The target is the DUF1311 domain-containing protein from *Xenorhabdus szentirmaii*, and the binder is a nanobody, numbered here straight along its chain.

Target sequence: MSNINYEYKGDEKLRKEYIHKLKLAQRAWISFRDKNCDVKAFQIESQSQTYETLINDCKNKMTLARIEEIKELK

Starting nanobody: EVQLVESGGGLVQAGDSLRLSCTASGRSISNDIVAWFRQAPGKEREFVSVILVSIGIADYADSVRGRFSISADSAKNTVYLQMNSLKPEDTAVYYCAVERQTEDSVGFEEEDYDHWGQGTQVTVSS

Predicted starting complex, target first:
């Protein structure tokens, strides 16, 4: 978070443009995450507690990895 | 469908801190972009801070950078604004809002937001 602001300190236009592109990328990534996790849980009964646990675990792992990816964008 | 309720405002002295809360109901805001705006008497509503809730990336208006901090607690469906080193010029009604997330919406203008809370008053006396 602070690294992004540091990179574009004093240039409001570039900072806003970066945030906009990140917003669009994150929106697409959330859609991918959800669909990817649906594939992983495909063979599990969709109304079961096992399905919900698998889905939540998949989403959490992907989100933690995504946060690390974002930190490396510079 | 999402409803937003701000709380935590009040009357404080210059130099004090306050924490505002924006609690959402009706649906999760964990994948949303949430912002704080403020409106002082006789002025237009202005951007204060924004957070991409899913990944915790935030930005701030220059007038509050270094003093205010935005954060989210997805489990409580709540976004916070921590306001430190408050000044009389921070006196305003503070609003939280959820961004419409269209391709041309950037997230720094009030026109980019389509769901708003009722606001909470912050008054900073000298």
């Amino acid at each position: 978070m602070s690294n992004i602001n540091y990179e574009y300190k004093g240039d409001e236009k570039l900072r806003k443009e970066y945030i906009h592109k990140l917003k669009l990328a994150q929106r697409a990534w959330i859609s991918f995450r959800d669909k990817n996790c649906d594939v992983k849980a495909f063979q599990i009964e969709s109304q079961s507690q096992t399905y919900e646990t698998l889905i939540n675990d998949c989403k959490n792992k992907m989100t933690l990895a995504r946060i690390e990816e974002i930190k490396e964008l510079k | 469908e999402v409803q937003l309720v701000e709380s935590g405002g009040g009357l404080v002295q210059a130099g004090d801190s306050l924490r505002l809360s924006c609690t959402a109901s009706g649906r999760s805001i964990s994948n949303d972009i949430v912002a704080w705006f403020r409106q002082a008497p006789g002025k237009e509503r202005e951007f204060v801070s924004v957070i991409l809730v899913s990944i915790g990336i935030a930005d701030y208006a220059d007038s509050v950078r270094g003093r205010f901090s935005i954060s989210a607690d997805s489990a409580k469906n709540t976004v916070y604004l921590q306001m430190n080193s408050l000044k009389p010029e921070d006196t305003a009604v503070y609003y939280c809002a959820v961004e419409r997330q269209t391709e041309d919406s950037v997230g720094f203008e009030e026109e980019d937001y389509d769901h708003w809370g009722q606001g909470t008053q912050v008054t900073v006396s000298s």

The structures and the verdicts on binding below were all computed by a model that scores predicted interfaces; none of them was measured.

Let's talk about T102→S, a mutation in CDR3. T102 used its backbone to hydrogen-bond the target's K23. The mutant was predicted to bind about as well as the starting design, which stayed the working design. S102 made the same backbone bond to K23. Serine is threonine without a methyl group, and since the modelled contact ran through the backbone, losing that methyl probably cost little.

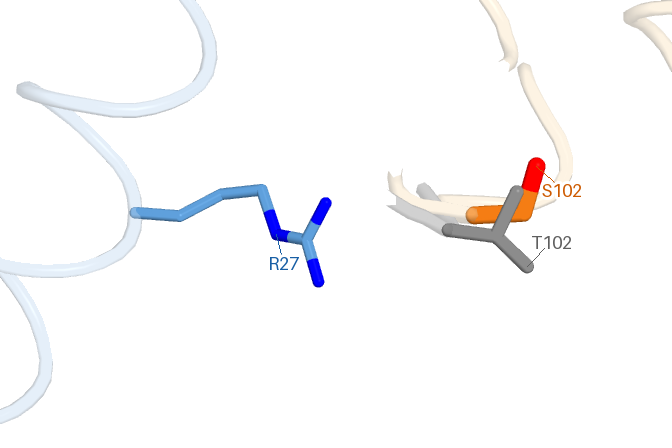
Close-up of T102→S, with the old side chain in gray, the new one in orange and the target's R27 in blue. These views use one predicted model apiece and draw its polar contacts as dashes; the text goes by what most predictions agree on, which may be fewer bonds.

N31→K/L52→V changed CDR1 and CDR2 together. N31 lay against the target's I30 and hydrogen-bonded its R33, while L52 sat against the target's L22. Under this variant, the interaction with the target was predicted to be disfavoured, so the working design was kept. The model didn't settle on an interface it trusted, which leaves no new contacts to read. Lysine would bring a positive charge towards the positive R33, a plausible problem, but valine also shortened the side chain at 52 and the two effects can't be separated.

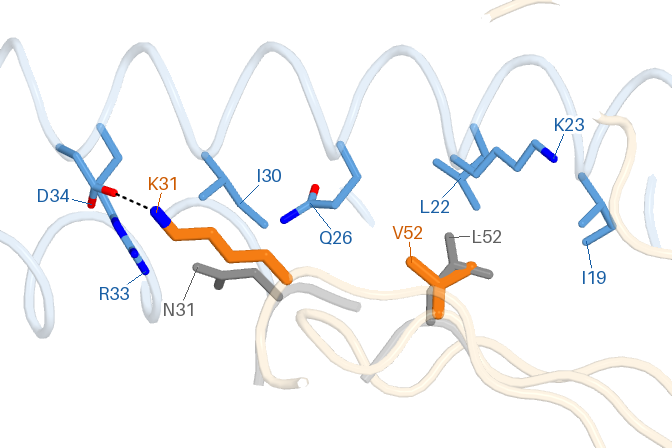
Close-up of N31→K/L52→V with the target's I19, L22, K23, Q26, I30, R33 and D34.

F108→L was made near the end of CDR3, where F108 rested on the target's K16 and I19. Against the working design, the mutant was predicted to lose on binding, and F108 stayed. Again there was no reliable pose to inspect. Leucine is still greasy but has no aromatic ring, so the likely loss is the broad, flat surface that phenylalanine offered to K16 and I19.

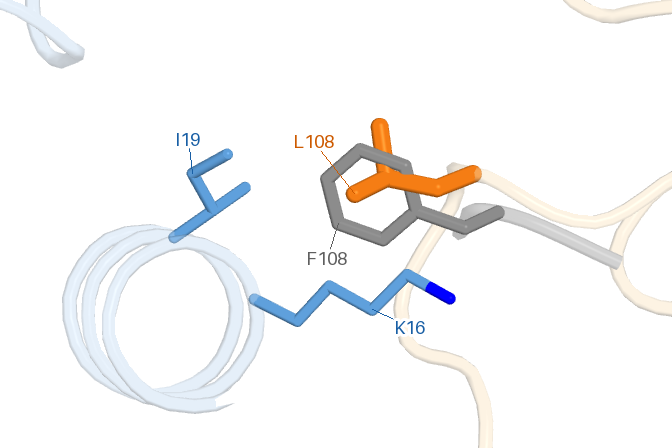
Close-up of F108→L with the target's K16 and I19.

I57→V trimmed a CDR2 side chain that touched the target's L22 and I70. Grafting it onto the working design was predicted to improve the grip on the target, so V57 was carried forward. V57 kept L22 but no longer reached I70, and S105 in CDR3 picked up an additional hydrogen bond to K23. Valine is slightly smaller than isoleucine and just as branched, so it may simply fit better here, though the contacts at 57 itself don't explain the gain.

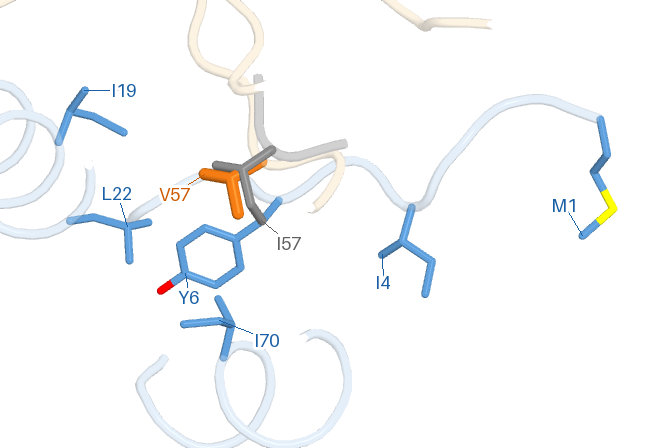
Close-up of I57→V with the target's M1, I4, Y6, I19, L22 and I70.

N31→G went back to CDR1, this time on its own. In the working design, N31 still lay against the target's I30. My guess, going by the model, is that this mutation weakens binding, and by a large margin; N31 stayed. No dependable pose came out of it. Glycine has no side chain, so it can offer I30 nothing to lean on and has no polar group to hold near R33.

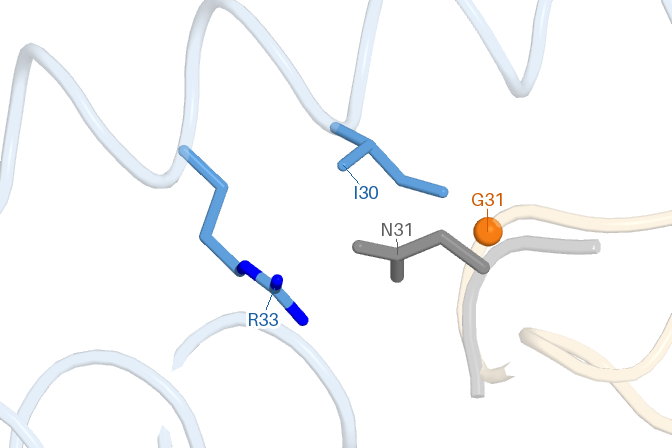
Close-up of N31→G with the target's I30 and R33.

Let's talk about I55→L, in the middle of CDR2. I55 was in contact with the target's L22, Q26 and I67. The mutant was predicted to bind far worse, and I55 was kept. The model gave no trustworthy interface for it, so the contacts don't explain the drop. Leucine and isoleucine are equally large and equally greasy, differing only in where they branch, which makes such a big loss hard to pin on the side chain alone.

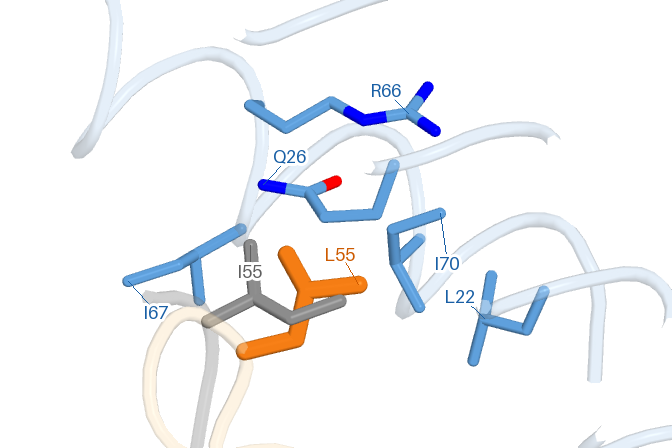
Close-up of I55→L with the target's L22, Q26, R66, I67 and I70.

G107→L/F108→Y changed two neighbours in CDR3. G107 had no lasting contact with the target, and F108 rested on K16 and I19. Under this variant, the interaction was predicted to be favoured, and both mutations joined the working design. L107 now lay against the target's K23, and Y108 stayed on K16 but lost I19. Nearby, S105 swapped its extra bond to K23 for a backbone hydrogen bond to H20, and V106 came away from H20. The new leucine probably adds contact where glycine had none, while tyrosine keeps an aromatic ring at 108. The mutations were made together, so neither can claim the gain.

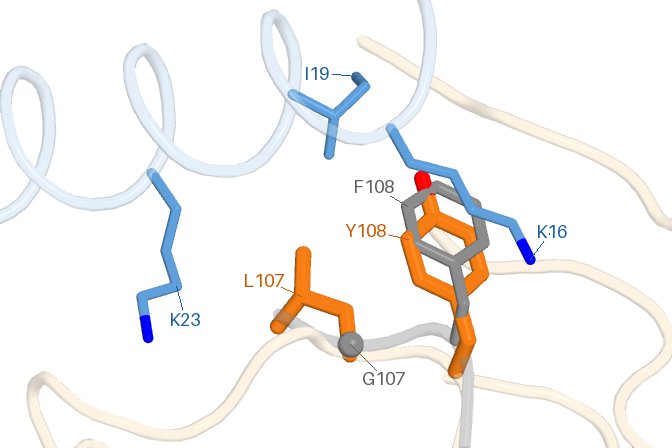
Close-up of G107→L/F108→Y with the target's K16, I19 and K23.

N31→M/L52→M put methionine at two positions. N31 touched the target's I30 and hydrogen-bonded R33; L52 sat against L22. Against the working design, the mutant was predicted to lose on binding, so neither mutation was kept. M31 still reached I30 and R33, and M52 spread over I19, L22 and K23, so the pair touched more of the target than before. However, the hydrogen bond to R33 was gone, and I55 lost its contact with I67. One likely reason is that methionine can't replace a polar partner for R33, though the change at 52 may have contributed.

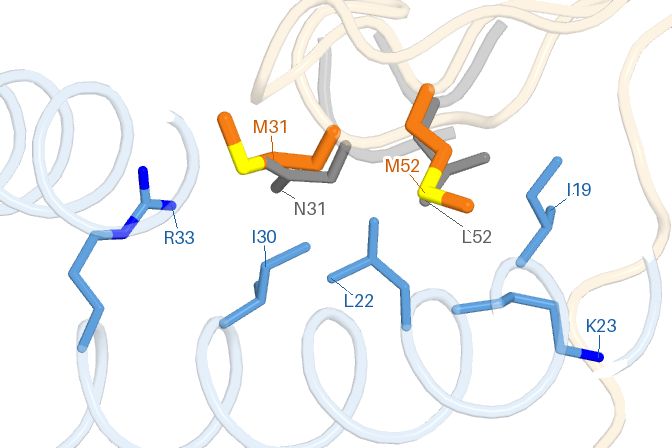
Close-up of N31→M/L52→M with the target's I19, L22, K23, I30 and R33.

N31→D replaced the same CDR1 asparagine, with its contact to I30 and hydrogen bond to R33, with a side chain of nearly the same size that carries a negative charge. Grafting it onto the working design was predicted to improve the grip on the target, and D31 was carried forward. D31 kept I30 and formed a salt bridge with R33. It also sat close to the target's D34, another negative charge, which should count against it. The attraction to R33 probably outweighed that repulsion.

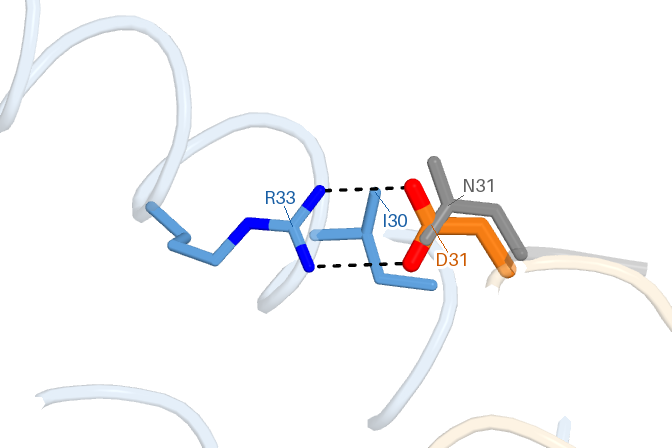
Close-up of N31→D with the target's I30 and R33.

I55→L/Q101→S paired a CDR2 mutation with one in CDR3. I55 touched the target's L22, Q26, I67 and I70, and Q101 made a backbone hydrogen bond to R27. My guess, following the model, is that the pair leaves binding about unchanged, and the working design stood. L55 touched the same four residues, and S101 kept the backbone bond to R27. With every listed contact at both positions preserved, a tie is unsurprising.

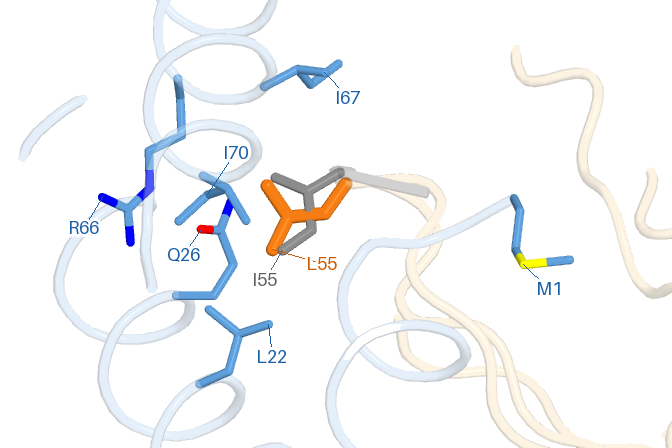
Close-up of I55→L, from the I55→L/Q101→S mutant, with the target's M1, L22, Q26, R66, I67 and I70.

Let's talk about S105→W, which put the largest natural side chain in place of a small one in CDR3. S105 made a backbone hydrogen bond to the target's K23. The mutant was predicted to bind worse, and serine stayed. W105 lay against H20 and bonded to it through its backbone instead. Around it, E99 gained a salt bridge with R27, and the backbone bond to R27 passed from Q101 to T102. The likely reason is bulk: tryptophan found a surface to touch, but the loop's bonding shifted around it.

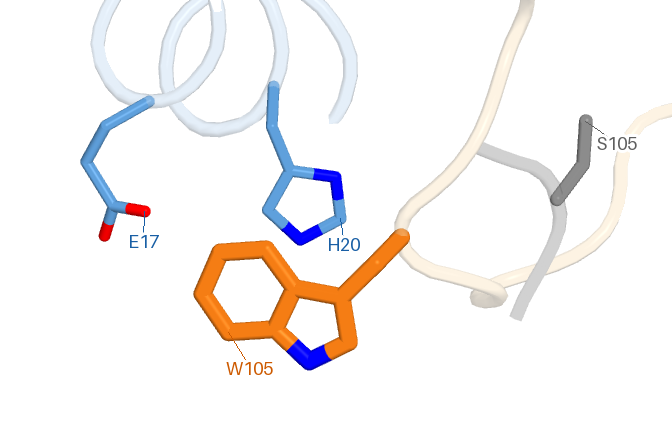
Close-up of S105→W with the target's E17 and H20, the old binder laid onto the new pose.

S105→P tried proline at the same position, again in place of the serine whose backbone bonded K23. Under this variant, the interaction was predicted to be disfavoured, and S105 was kept. P105 touched H20 and K23, but its backbone bond to K23 was gone, and T102 moved its own backbone bond from K23 to R27. Proline is rigid and limits the shapes a backbone can take, which probably suits this loop poorly.

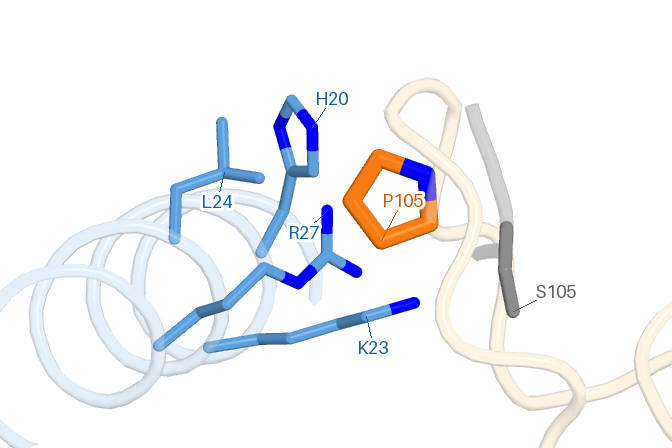
Close-up of S105→P with the target's H20, K23, L24 and R27.

V57→T returned to CDR2, where V57 sat against the target's L22. Against the working design, the mutant was predicted to tie on binding, so V57 stayed. T57 still touched L22, and D62, in the framework, gained a salt bridge with R15. Threonine has almost the same shape as valine but is more polar; the similar shape probably explains why so little changed.

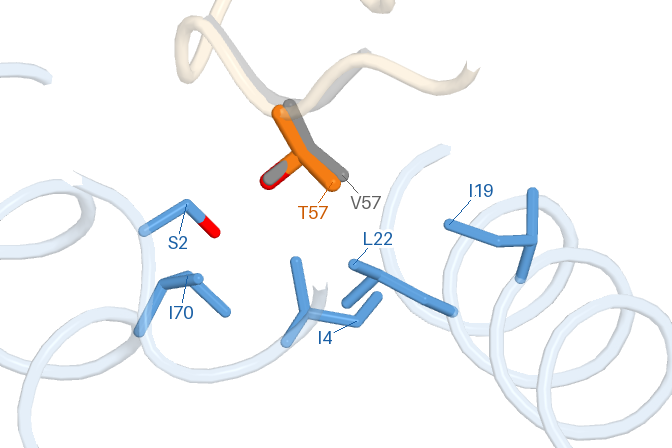
Close-up of V57→T with the target's S2, I4, I19, L22 and I70.

Y108→M replaced the CDR3 tyrosine that rested on the target's K16. Grafting it onto the working design was predicted to loosen the grip on the target, and Y108 stayed. M108 still touched K16, and there were new contacts elsewhere: D62 with R15, and both E99 and the backbone of T102 with R27. None of them rescued the mutant. Methionine is long and greasy but not aromatic, so the missing ring is the likeliest cause.

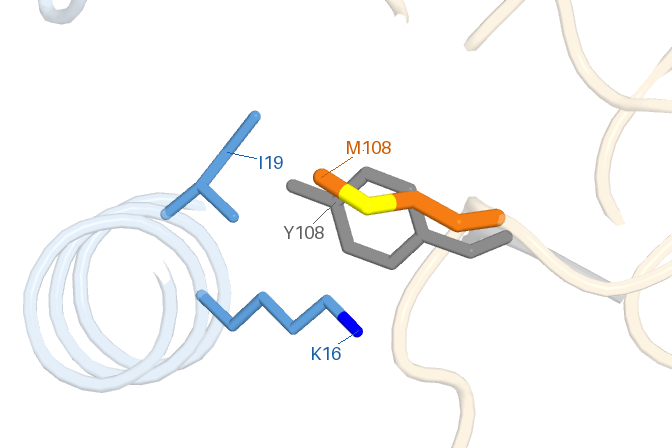
Close-up of Y108→M with the target's K16 and I19.

D31→L took the charge off the CDR1 residue that touched I30, formed a salt bridge with R33 and sat near D34. My guess, on the model's evidence, is that it weakens binding, and by a large margin; D31 was kept. L31 still touched I30, and D62 gained a salt bridge with R15, but nothing at 31 paired with R33 any more. Leucine also removed the clash with D34, so losing the R33 partner probably mattered more.

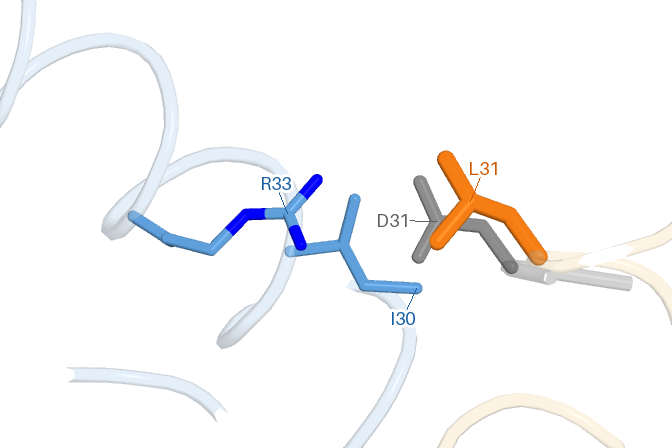
Close-up of D31→L with the target's I30 and R33.

Let's talk about E103→D, which shortened an acidic CDR3 side chain that lay against the target's L24. The mutant was predicted to bind about as well as the working design, which didn't change. D103 kept L24 and added a backbone hydrogen bond to K23 and a salt bridge with R27. On paper that looks like a gain, and the contacts don't say why it brought none. The negative charge, at least, was the same in both.

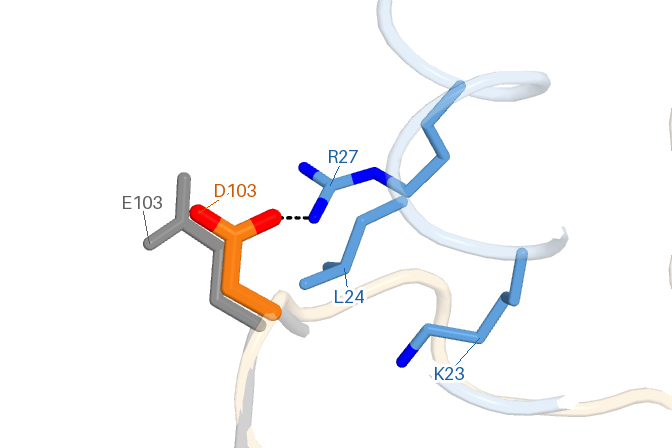
Close-up of E103→D with the target's K23, L24 and R27.

I55→L was then made alone in the current working design, where I55 touched the target's L22, Q26, I67 and I70. Under this variant, the interaction was predicted to be essentially unaffected, and I55 stayed. L55 touched the same four residues, in keeping with two side chains of equal size and greasiness. The same mutation had looked far worse before L107, Y108 and D31 were in place, so its effect seems to depend on the rest of the design.

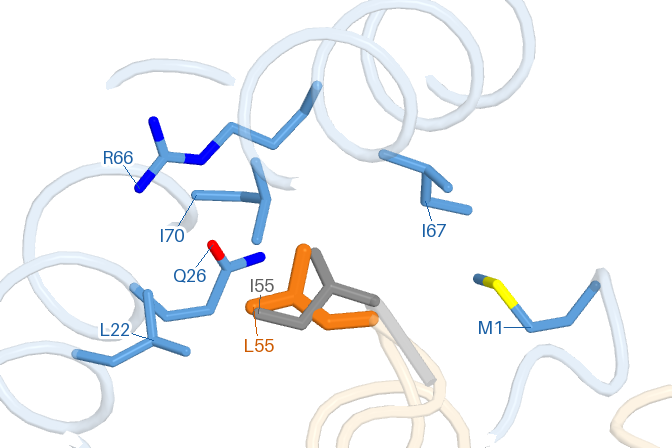
Close-up of I55→L with the target's M1, L22, Q26, R66, I67 and I70.

The best design overall was therefore the starting nanobody with I57→V, G107→L, F108→Y and N31→D. It was predicted to bind far better than the start, with moderate confidence in its modelled interface.

Final nanobody: EVQLVESGGGLVQAGDSLRLSCTASGRSISDDIVAWFRQAPGKEREFVSVILVSIGVADYADSVRGRFSISADSAKNTVYLQMNSLKPEDTAVYYCAVERQTEDSVLYEEEDYDHWGQGTQVTVSS

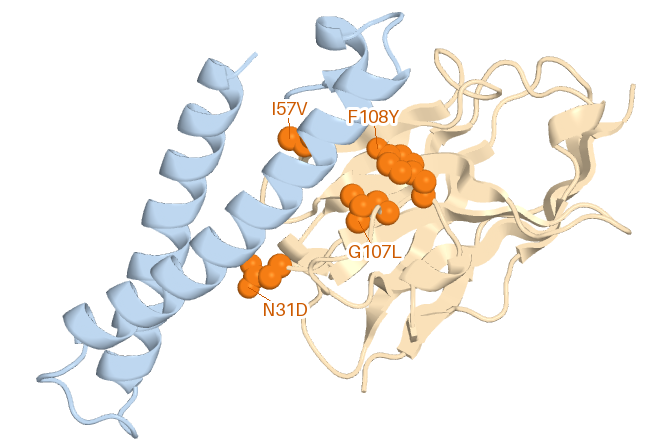
The whole final complex, with the target in pale blue, the binder in pale orange and the side chains that differ from the start as orange spheres.

What this target seems to want is a greasy centre with charges matched around it. At 31, the predictions favor a side chain that reaches I30 and pairs with R33. Aspartate did this best, asparagine was acceptable, and glycine and leucine were much worse; lysine and methionine also lost, though each came with a change at 52. At 108, they favor an aromatic ring over K16, since leucine and methionine both lost. Leucine at 107 looks useful against K23, but it was only tried together with tyrosine at 108.

CDR2 supplies the greasy patch against L22, Q26, I67 and I70. At 55, isoleucine is the safer choice, with leucine equal to it only in the later design. At 57, a compact, branched side chain such as valine or threonine is favored. Leucine at 52 is worth keeping, with some doubt, because it was only ever changed along with 31.

In CDR3, the predictions favor a small, flexible residue at 105, and neither bulky tryptophan nor rigid proline. Positions 101 and 102 bond through their backbones and tolerated small changes, while 103 accepted either acid. The target's site is rich in positive charge, so the acids at 59 and 99, modelled in salt bridges with R15 and K23, are sensible to keep, although neither was tested. Avoid placing positive charges near R15, K23 or R33, and don't count contacts alone: several losing mutants gained some.